Researcher: This site mixes lysines, arginines and a glutamate with exposed aromatic and aliphatic side chains, so a binder faces both charged and greasy surface. The target is a ferric uptake regulator family protein from Dyadobacter.

Its sequence is: MSIEEQILLYFDENNLRRSSKKILVAKYLTAYQTEVAAETLWIMIRQKRMNISIASVYQALKWLVDLGYATKILKGRKTLYQIKETTPLSN

The starting design, a 94-residue helical minibinder, is: SLLREEVFAAMNEILEVINAQGLDEDVRERQLDIIFSLLYEAIEAESAEEKREIIEEAKEKVRKEVKNEDAREIILTYLDNLLGVVDEEEAAAQ

Computed backbone of the complex, before any changes:
């Protein structure tokens, strides 16, 4: 199950309205596949002409970390984020 | 730039302070949108005077919007530190 599908299931199972901003941020974080700053992710999303504020990006990232979908990584004064999605082991 | 690095560090701290208030998600998002948009605008401003004006506007918005006294004081302290960074950046350019 992709991270996007897990998030949609989370909204459904908790009787919450879907957040397009949270889903969008999760998609871009997953596509990046390595650690990234919130600022860098925000710039990437803006380059696709998606209307999202930097605060919404920070909030979505915190939400993903709180739910266990992403990891917050501290490198000195920099805060980076990375998706935690694991591919099932295969032969 | 020095201001850019310090603003993003402050944004991470302000995020934690705002989120610790236990506000409804919509209220929390509004406060963060107000503060963060102004701080990013300050990074993009061309002159030290403009940067100061924008950060002072952010302080005014914090005073008006952040009701929790402890959170408000902490955020205002971060914003005051950023004003000091603007001064340092300006002095180094001369």
């Amino acid at each position: 199950m992709s991270i996007e599908e897990q998030i949609l299931l989370y909204f459904d199972e908790n009787n919450l309205r879907r957040s397009s901003k949270k889903i969008l941020v999760a998609k871009y974080l997953t596509a990046y596949q390595t650690e990234v700053a919130a600022e860098t992710l925000w710039i990437m999303i803006r380059q696709k002409r998606m209307n999202i504020s930097i605060a919404s990006v920070y909030q979505a990232l915190k939400w993903l970390v709180d739910l266990g979908y992403a990891t917050k990584i501290l490198k000195g004064r920099k805060t980076l984020y990375q998706i935690k999605e694991t591919t099932p082991l295969s032969n | 730039s020095l201001l850019r690095e310090e603003v993003f560090a402050a944004m991470n701290e302000i995020l934690e302070v705002i989120n610790a208030q236990g506000l409804d998600e919509d209220v929390r998002e509004r406060q963060l949108d107000i503060i963060f948009s102004l701080l990013y605008e300050a990074i993009e401003a061309e002159s030290a005077e403009e940067k100061r004006e924008i950060i002072e506007e952010a302080k005014e918005k914090v005073r008006k919007e952040v009701k929790n006294e402890d959170a408000r004081e902490i955020i205002l302290t971060y914003l005051d530190n950023l004003l000091g960074v603007v001064d340092e950046e300006e002095a180094a350019a001369q």

Modeller: Every structure and outcome here is a computed prediction, and none comes from an experiment. Each candidate is compared with the template, the best design so far.

Researcher: What is the expected binding outcome of Ala9Val in the binder?

Modeller: Probably improved binding. The starting design has no reliable placement on the target, whereas Val9, in the first helix, rests against the target's loop residue Arg77. Its branched side chain plausibly offers more surface to the arginine's hydrocarbon stem. This becomes the template.

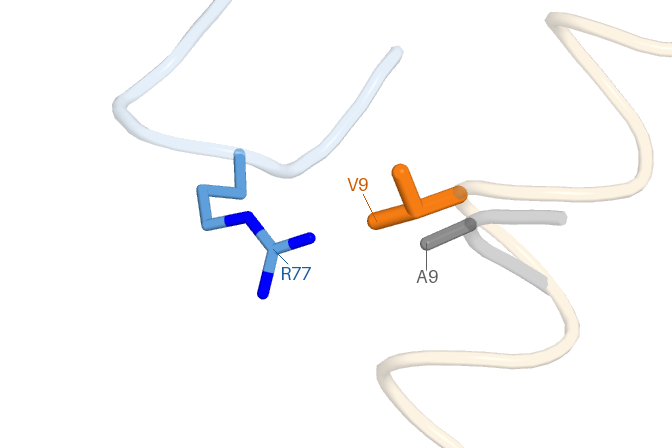
Ala9Val beside the target's Arg77, with the old side chain gray, the new one orange and target residues blue. Throughout, dashed lines are the polar contacts of just the one model drawn; the discussion ignores those that don't recur across predictions.

Researcher: What's Glu6Tyr+Phe8Tyr likely to do to binding?

Modeller: Likely diminish it greatly. In the template's first helix, Glu6 forms a salt bridge with the target's Arg77 and Phe8 lies against its Glu39. The candidate has no dependable pose. Removing the charge or adding a hydroxyl to the ring could be responsible, so neither mutation is kept.

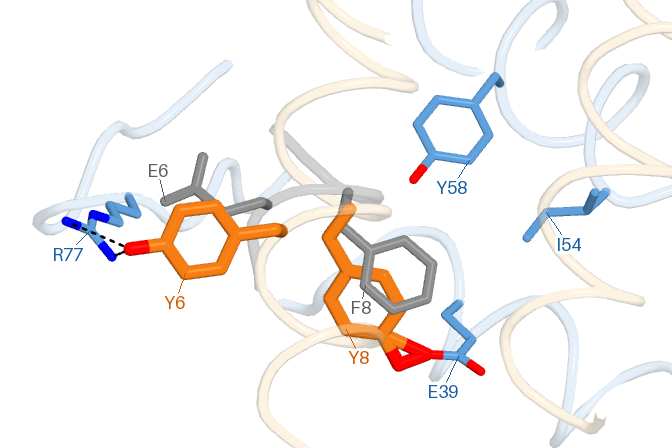
Glu6Tyr+Phe8Tyr, with the target's Glu39, Ile54, Tyr58 and Arg77.

Researcher: Tell me what Phe36Ile does to affinity for the target.

Modeller: It lowers predicted affinity sharply. Phe36, in the second helix, covers the target's Ile54, Ala55 and Tyr58, and with isoleucine the binder finds no convincing position. This hydrophobic patch seems to need the reach and flat face of a ring. Phe36 stays.

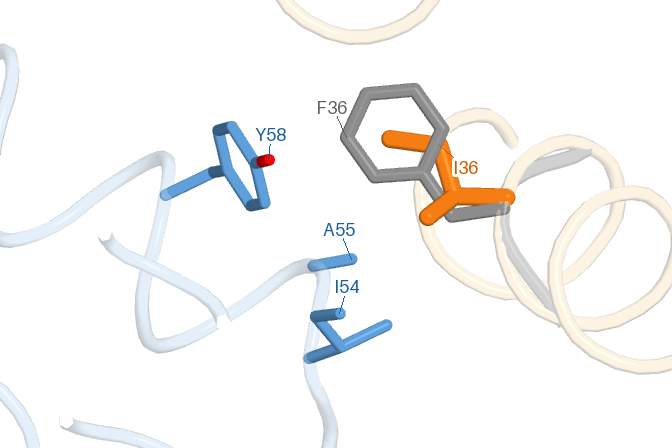
Phe36Ile laid onto the earlier design's pose, with the target's Ile54, Ala55 and Tyr58.

Researcher: If we make Arg28Ala, do we lose affinity?

Modeller: No, we are predicted to gain a great deal. Either residue at this second-helix position only grazes the target's Gln59, but the neighbouring binder residue Glu29 now settles against that glutamine. Removing a long, positive side chain may ease the approach to a lysine-rich surface. This is the new template.

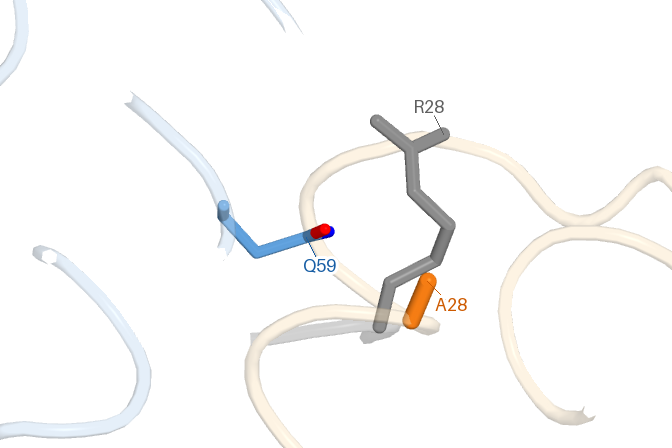
Arg28Ala near the target's Gln59.

Researcher: Would you tag Glu6Asp as better, worse or a tie?

Modeller: A predicted tie. The shorter aspartate still forms the salt bridge with the target's Arg77, suggesting that charge matters more than length here. The template keeps Glu6.

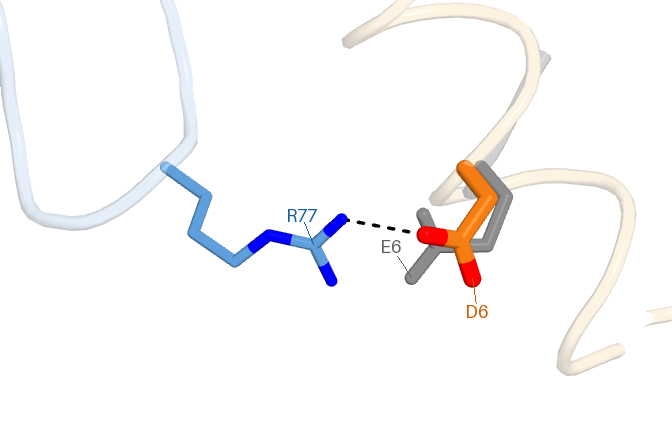
Glu6Asp beside the target's Arg77.

Researcher: Is binding lost with Asp26Glu?

Modeller: No, it's expected to be preserved. Neither residue at this second-helix position holds a contact with the target, and the charge is the same. The template is unchanged.

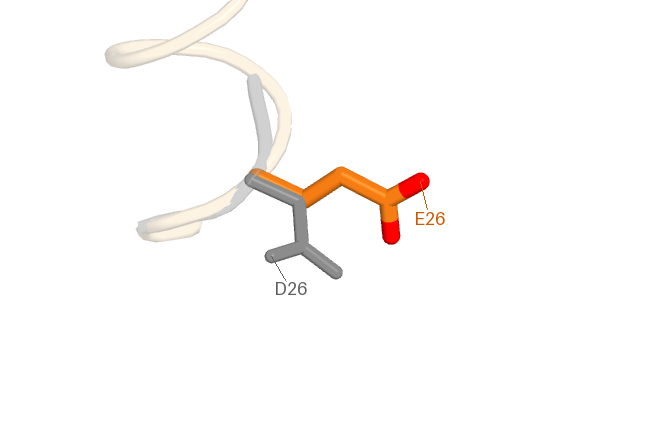
Asp26Glu, with no target residue close enough to be drawn.

Researcher: What binding outcome do you expect from Ser37Asp+Asp70Asn?

Modeller: Probably unchanged binding. Ser37, in the second helix, has no lasting target contact, and aspartate there only brushes the target's Ile54. Position 70, in the fourth helix, engages nothing on the target either way. Neither mutation is carried forward.

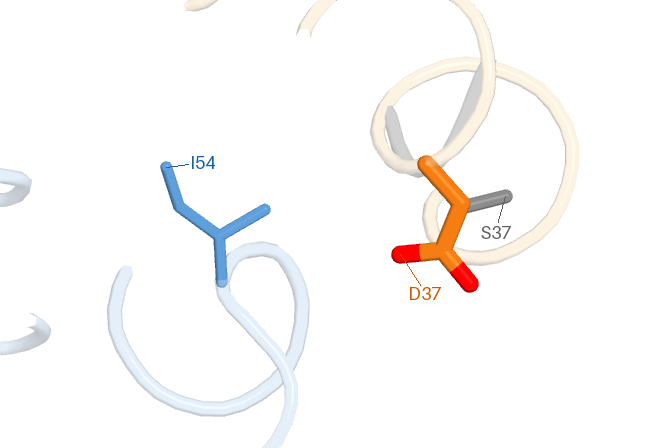
Ser37Asp near the target's Ile54.

Researcher: What's Val9Ser+Leu32Met likely to do?

Modeller: Likely weaken binding a lot. The small, polar serine hardly reaches the target's Arg77, where valine fits snugly. Met32, in the second helix, leans on the target's Gln59 just as leucine does. I suspect the serine, given the earlier benefit of valine, but the mutations aren't separated. The template stands.

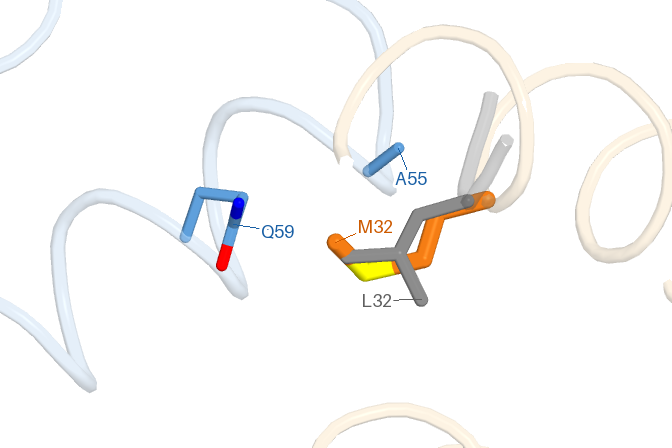
Leu32Met, with the target's Ala55 and Gln59.

Researcher: Tell me what Ala28Leu+Tyr40Trp does to affinity.

Modeller: It lowers it substantially in the prediction. Leu28 gives up alanine's faint touch on the target's Gln59, and the binder's Leu32 comes off that residue too. Trp40, in the second helix, keeps tyrosine's contact with the target's Trp42 and adds its Arg46. The extra bulk at either position may shift the helix. Both are dropped.

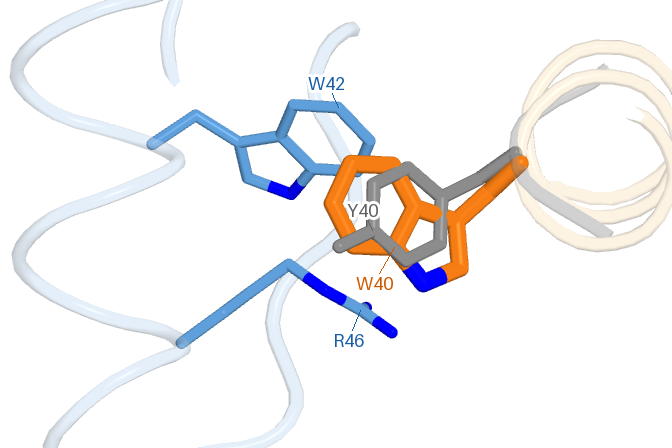
Tyr40Trp with the target's Trp42 and Arg46, the old binder laid onto the new pose.

Researcher: If we make Asn12Asp+Glu88Ala, do we lose affinity?

Modeller: No, predicted affinity rises. Asn12, in the first helix, lies against the target's strand residue Thr79 and hydrogen-bonds to its Tyr81, while Asp12 hydrogen-bonds to Thr79 instead. Elsewhere, the binder's Arg4 and Glu5 gain salt bridges with the target's Glu39 and Arg77 respectively, and its Tyr40 gains a hydrogen bond to Glu39. Position 88, in the fourth helix, has no stable target contact before or after. That makes Asp12 the likelier cause, though it isn't isolated. Both mutations enter the template.

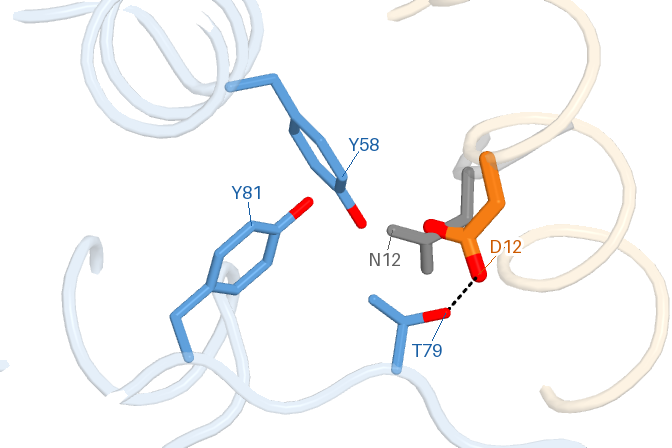
Asn12Asp, with the target's Tyr58, Thr79 and Tyr81.

Researcher: Is Asp12His better, worse or a tie?

Modeller: Worse, by prediction. Histidine trades the hydrogen bond to the target's Thr79 for one to Tyr81 and nestles against Tyr58, Thr79 and Tyr81. The binder's Leu15 also reaches the target's Gln59. However, the salt bridges from Arg4 and Glu5 and the hydrogen bond from Tyr40 all disappear. The ring may improve its local fit at the expense of the wider interface. Asp12 stays.

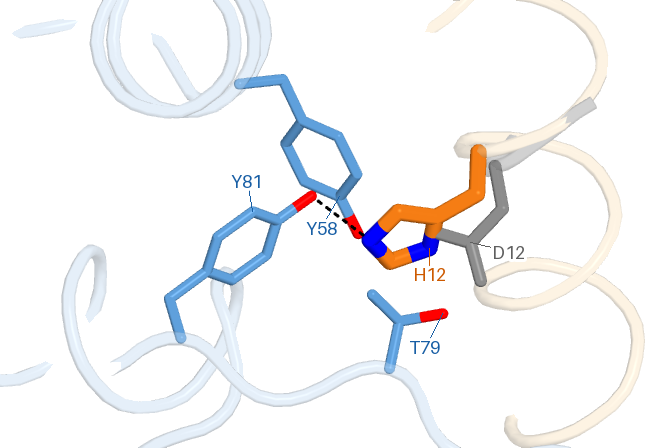
Asp12His among the target's Tyr58, Thr79 and Tyr81.

Researcher: Is binding lost with Phe8Leu?

Modeller: No, it's predicted to hold. Leucine sits against the target's Glu39 as phenylalanine does, so a ring seems unnecessary. The binder's Tyr40 picks up the target's Ile54, while Glu5 and Glu16 lose their salt bridges to the target's Arg77 and Lys62, apparently at little net cost. The template keeps Phe8.

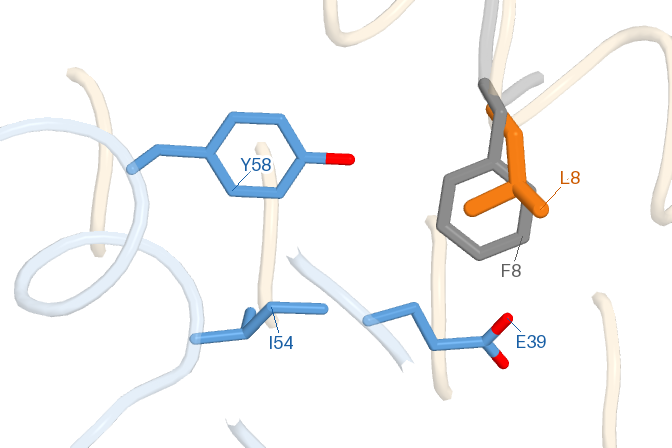
Phe8Leu, with the target's Glu39, Ile54 and Tyr58.

Researcher: What is the expected outcome of Arg4Tyr?

Modeller: Probably diminished binding. Arg4, early in the first helix, pairs with the target's Glu39, whereas neutral tyrosine only skims Glu39 and Ile43. The binder's Tyr40 gains contact with Ile54 but loses its hydrogen bond to Glu39, and the Glu5 and Glu16 bridges go. Those bridges also vanish in the Phe8Leu tie, so the losses at Glu39 are the likelier explanation. Arg4 remains.

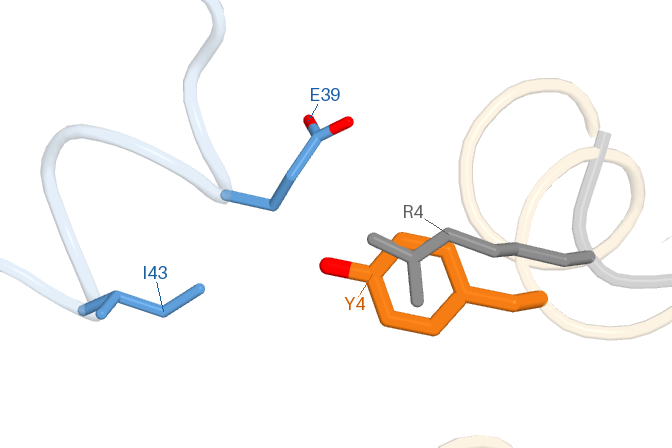
Arg4Tyr near the target's Glu39 and Ile43.

Researcher: What's Glu29Asn likely to do to binding?

Modeller: Likely very little. Glu29 forms a salt bridge with the target's Lys21, hydrogen-bonds to Ser56 and rests on Ser56 and Gln59. Asparagine replaces all that with a hydrogen bond to Gln59. The binder's Tyr40 gains the target's Ile54, and Glu16 lets go of Lys62. The contacts don't readily explain a tie, though exposed salt bridges often contribute little. The template keeps Glu29.

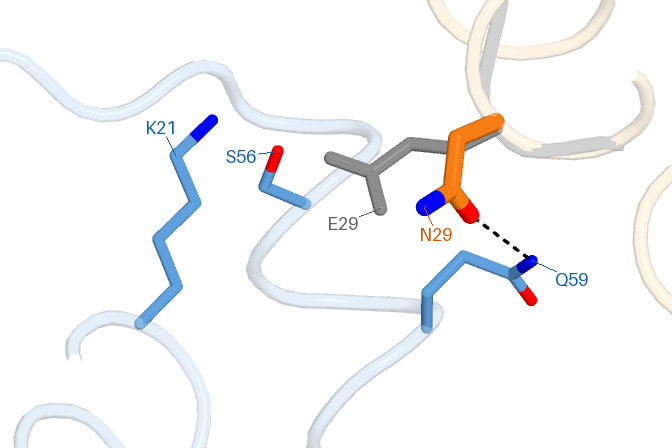
Glu29Asn, with the target's Lys21, Ser56 and Gln59.

Researcher: Tell me what Phe36Ala does to affinity.

Modeller: It lowers modelled affinity steeply. The ring lies on the target's Ala55 and Tyr58 in this template, while alanine scarcely meets Ile54. The binder's Leu32 and Tyr40 gain contact with Ala55 and Ile54 respectively, but Tyr40's hydrogen bond and the Glu5 and Glu16 bridges are lost. As with isoleucine, a smaller side chain apparently cannot cover the patch. Phe36 is retained.

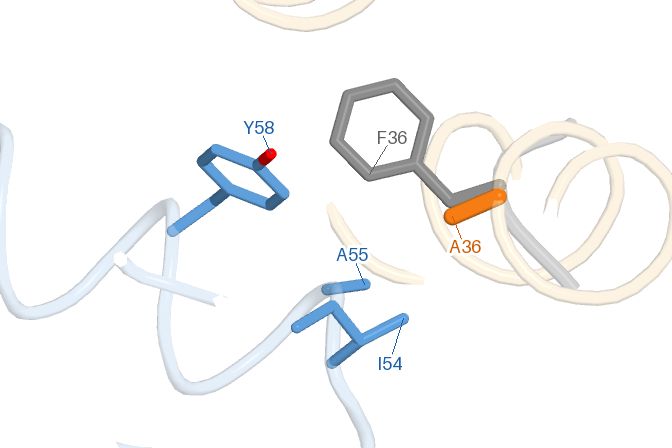
Phe36Ala, with the target's Ile54, Ala55 and Tyr58.

Researcher: If we make Asp12His+Glu29Trp, do we lose affinity?

Modeller: Yes, predicted affinity falls heavily. Asp12's hold on the target's Thr79 and Glu29's contacts with Lys21, Ser56 and Gln59 give way to no credible pose at all. His12 alone is less damaging, so tryptophan probably adds to the harm, perhaps by crowding a polar spot that accepts asparagine. The template stands.

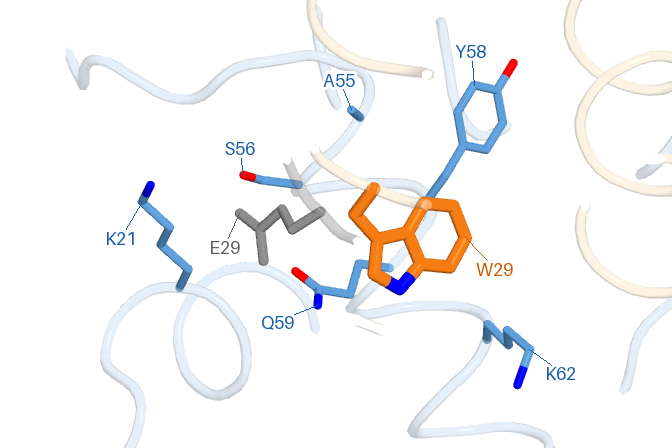
Glu29Trp, with target residues including Lys21, Ser56 and Gln59.

Researcher: How would you tag Tyr40Phe: better, worse or tie?

Modeller: Much worse, as computed. Phenylalanine still meets the target's Trp42, but loses both the hydrogen bond and the packing against Glu39. The binder's Glu5 and Glu16 bridges also go. Since the mutation removes only a hydroxyl, that group appears to help anchor the second helix to Glu39. Tyr40 stays.

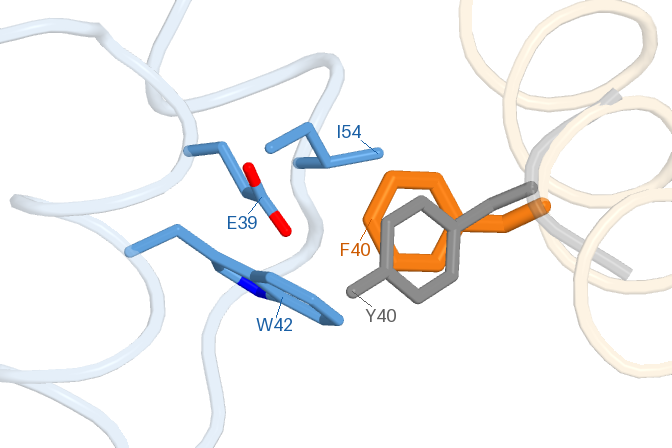
Tyr40Phe, with the target's Glu39, Trp42 and Ile54.

Researcher: Which design is best overall?

Modeller: The template carrying Ala9Val+Asn12Asp+Arg28Ala+Glu88Ala. It has a confident modelled interface and is predicted to bind far better than the starting design.

Its sequence is: SLLREEVFVAMDEILEVINAQGLDEDVAERQLDIIFSLLYEAIEAESAEEKREIIEEAKEKVRKEVKNEDAREIILTYLDNLLGVVDAEEAAAQ

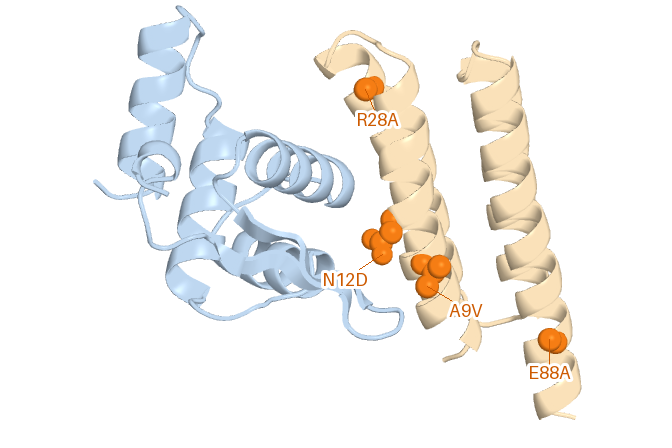
The final complex, with the target pale blue, the binder pale orange and side chains that differ from the start as orange spheres.

Researcher: What does this target want from a binder?

Modeller: The predictions favor two helices presenting a hydrophobic centre with polar groups around it. Phe36 covers the target's Ala55 and Tyr58, with the binder's Met11, Leu15 and Leu32 packing nearby, although Met11 and Leu15 are never varied. The target's Glu39 is best served by a positive Arg4 and the hydroxyl of Tyr40, whose ring meets Trp42. Its Arg77 suits valine at binder position 9 and either acid at 6. Aspartate is favored at 12, facing the target's Thr79, and alanine at 28. Position 8 accepts phenylalanine or leucine, and 29 accepts glutamate or asparagine.

The predictions argue against shrinking Phe36, removing Tyr40's hydroxyl, replacing Arg4 with tyrosine, or placing histidine at 12 or arginine at 28. Serine at 9, leucine at 28, tryptophan at 29 or 40 and tyrosine at 6 or 8 are also suspect, though each appears only alongside another mutation.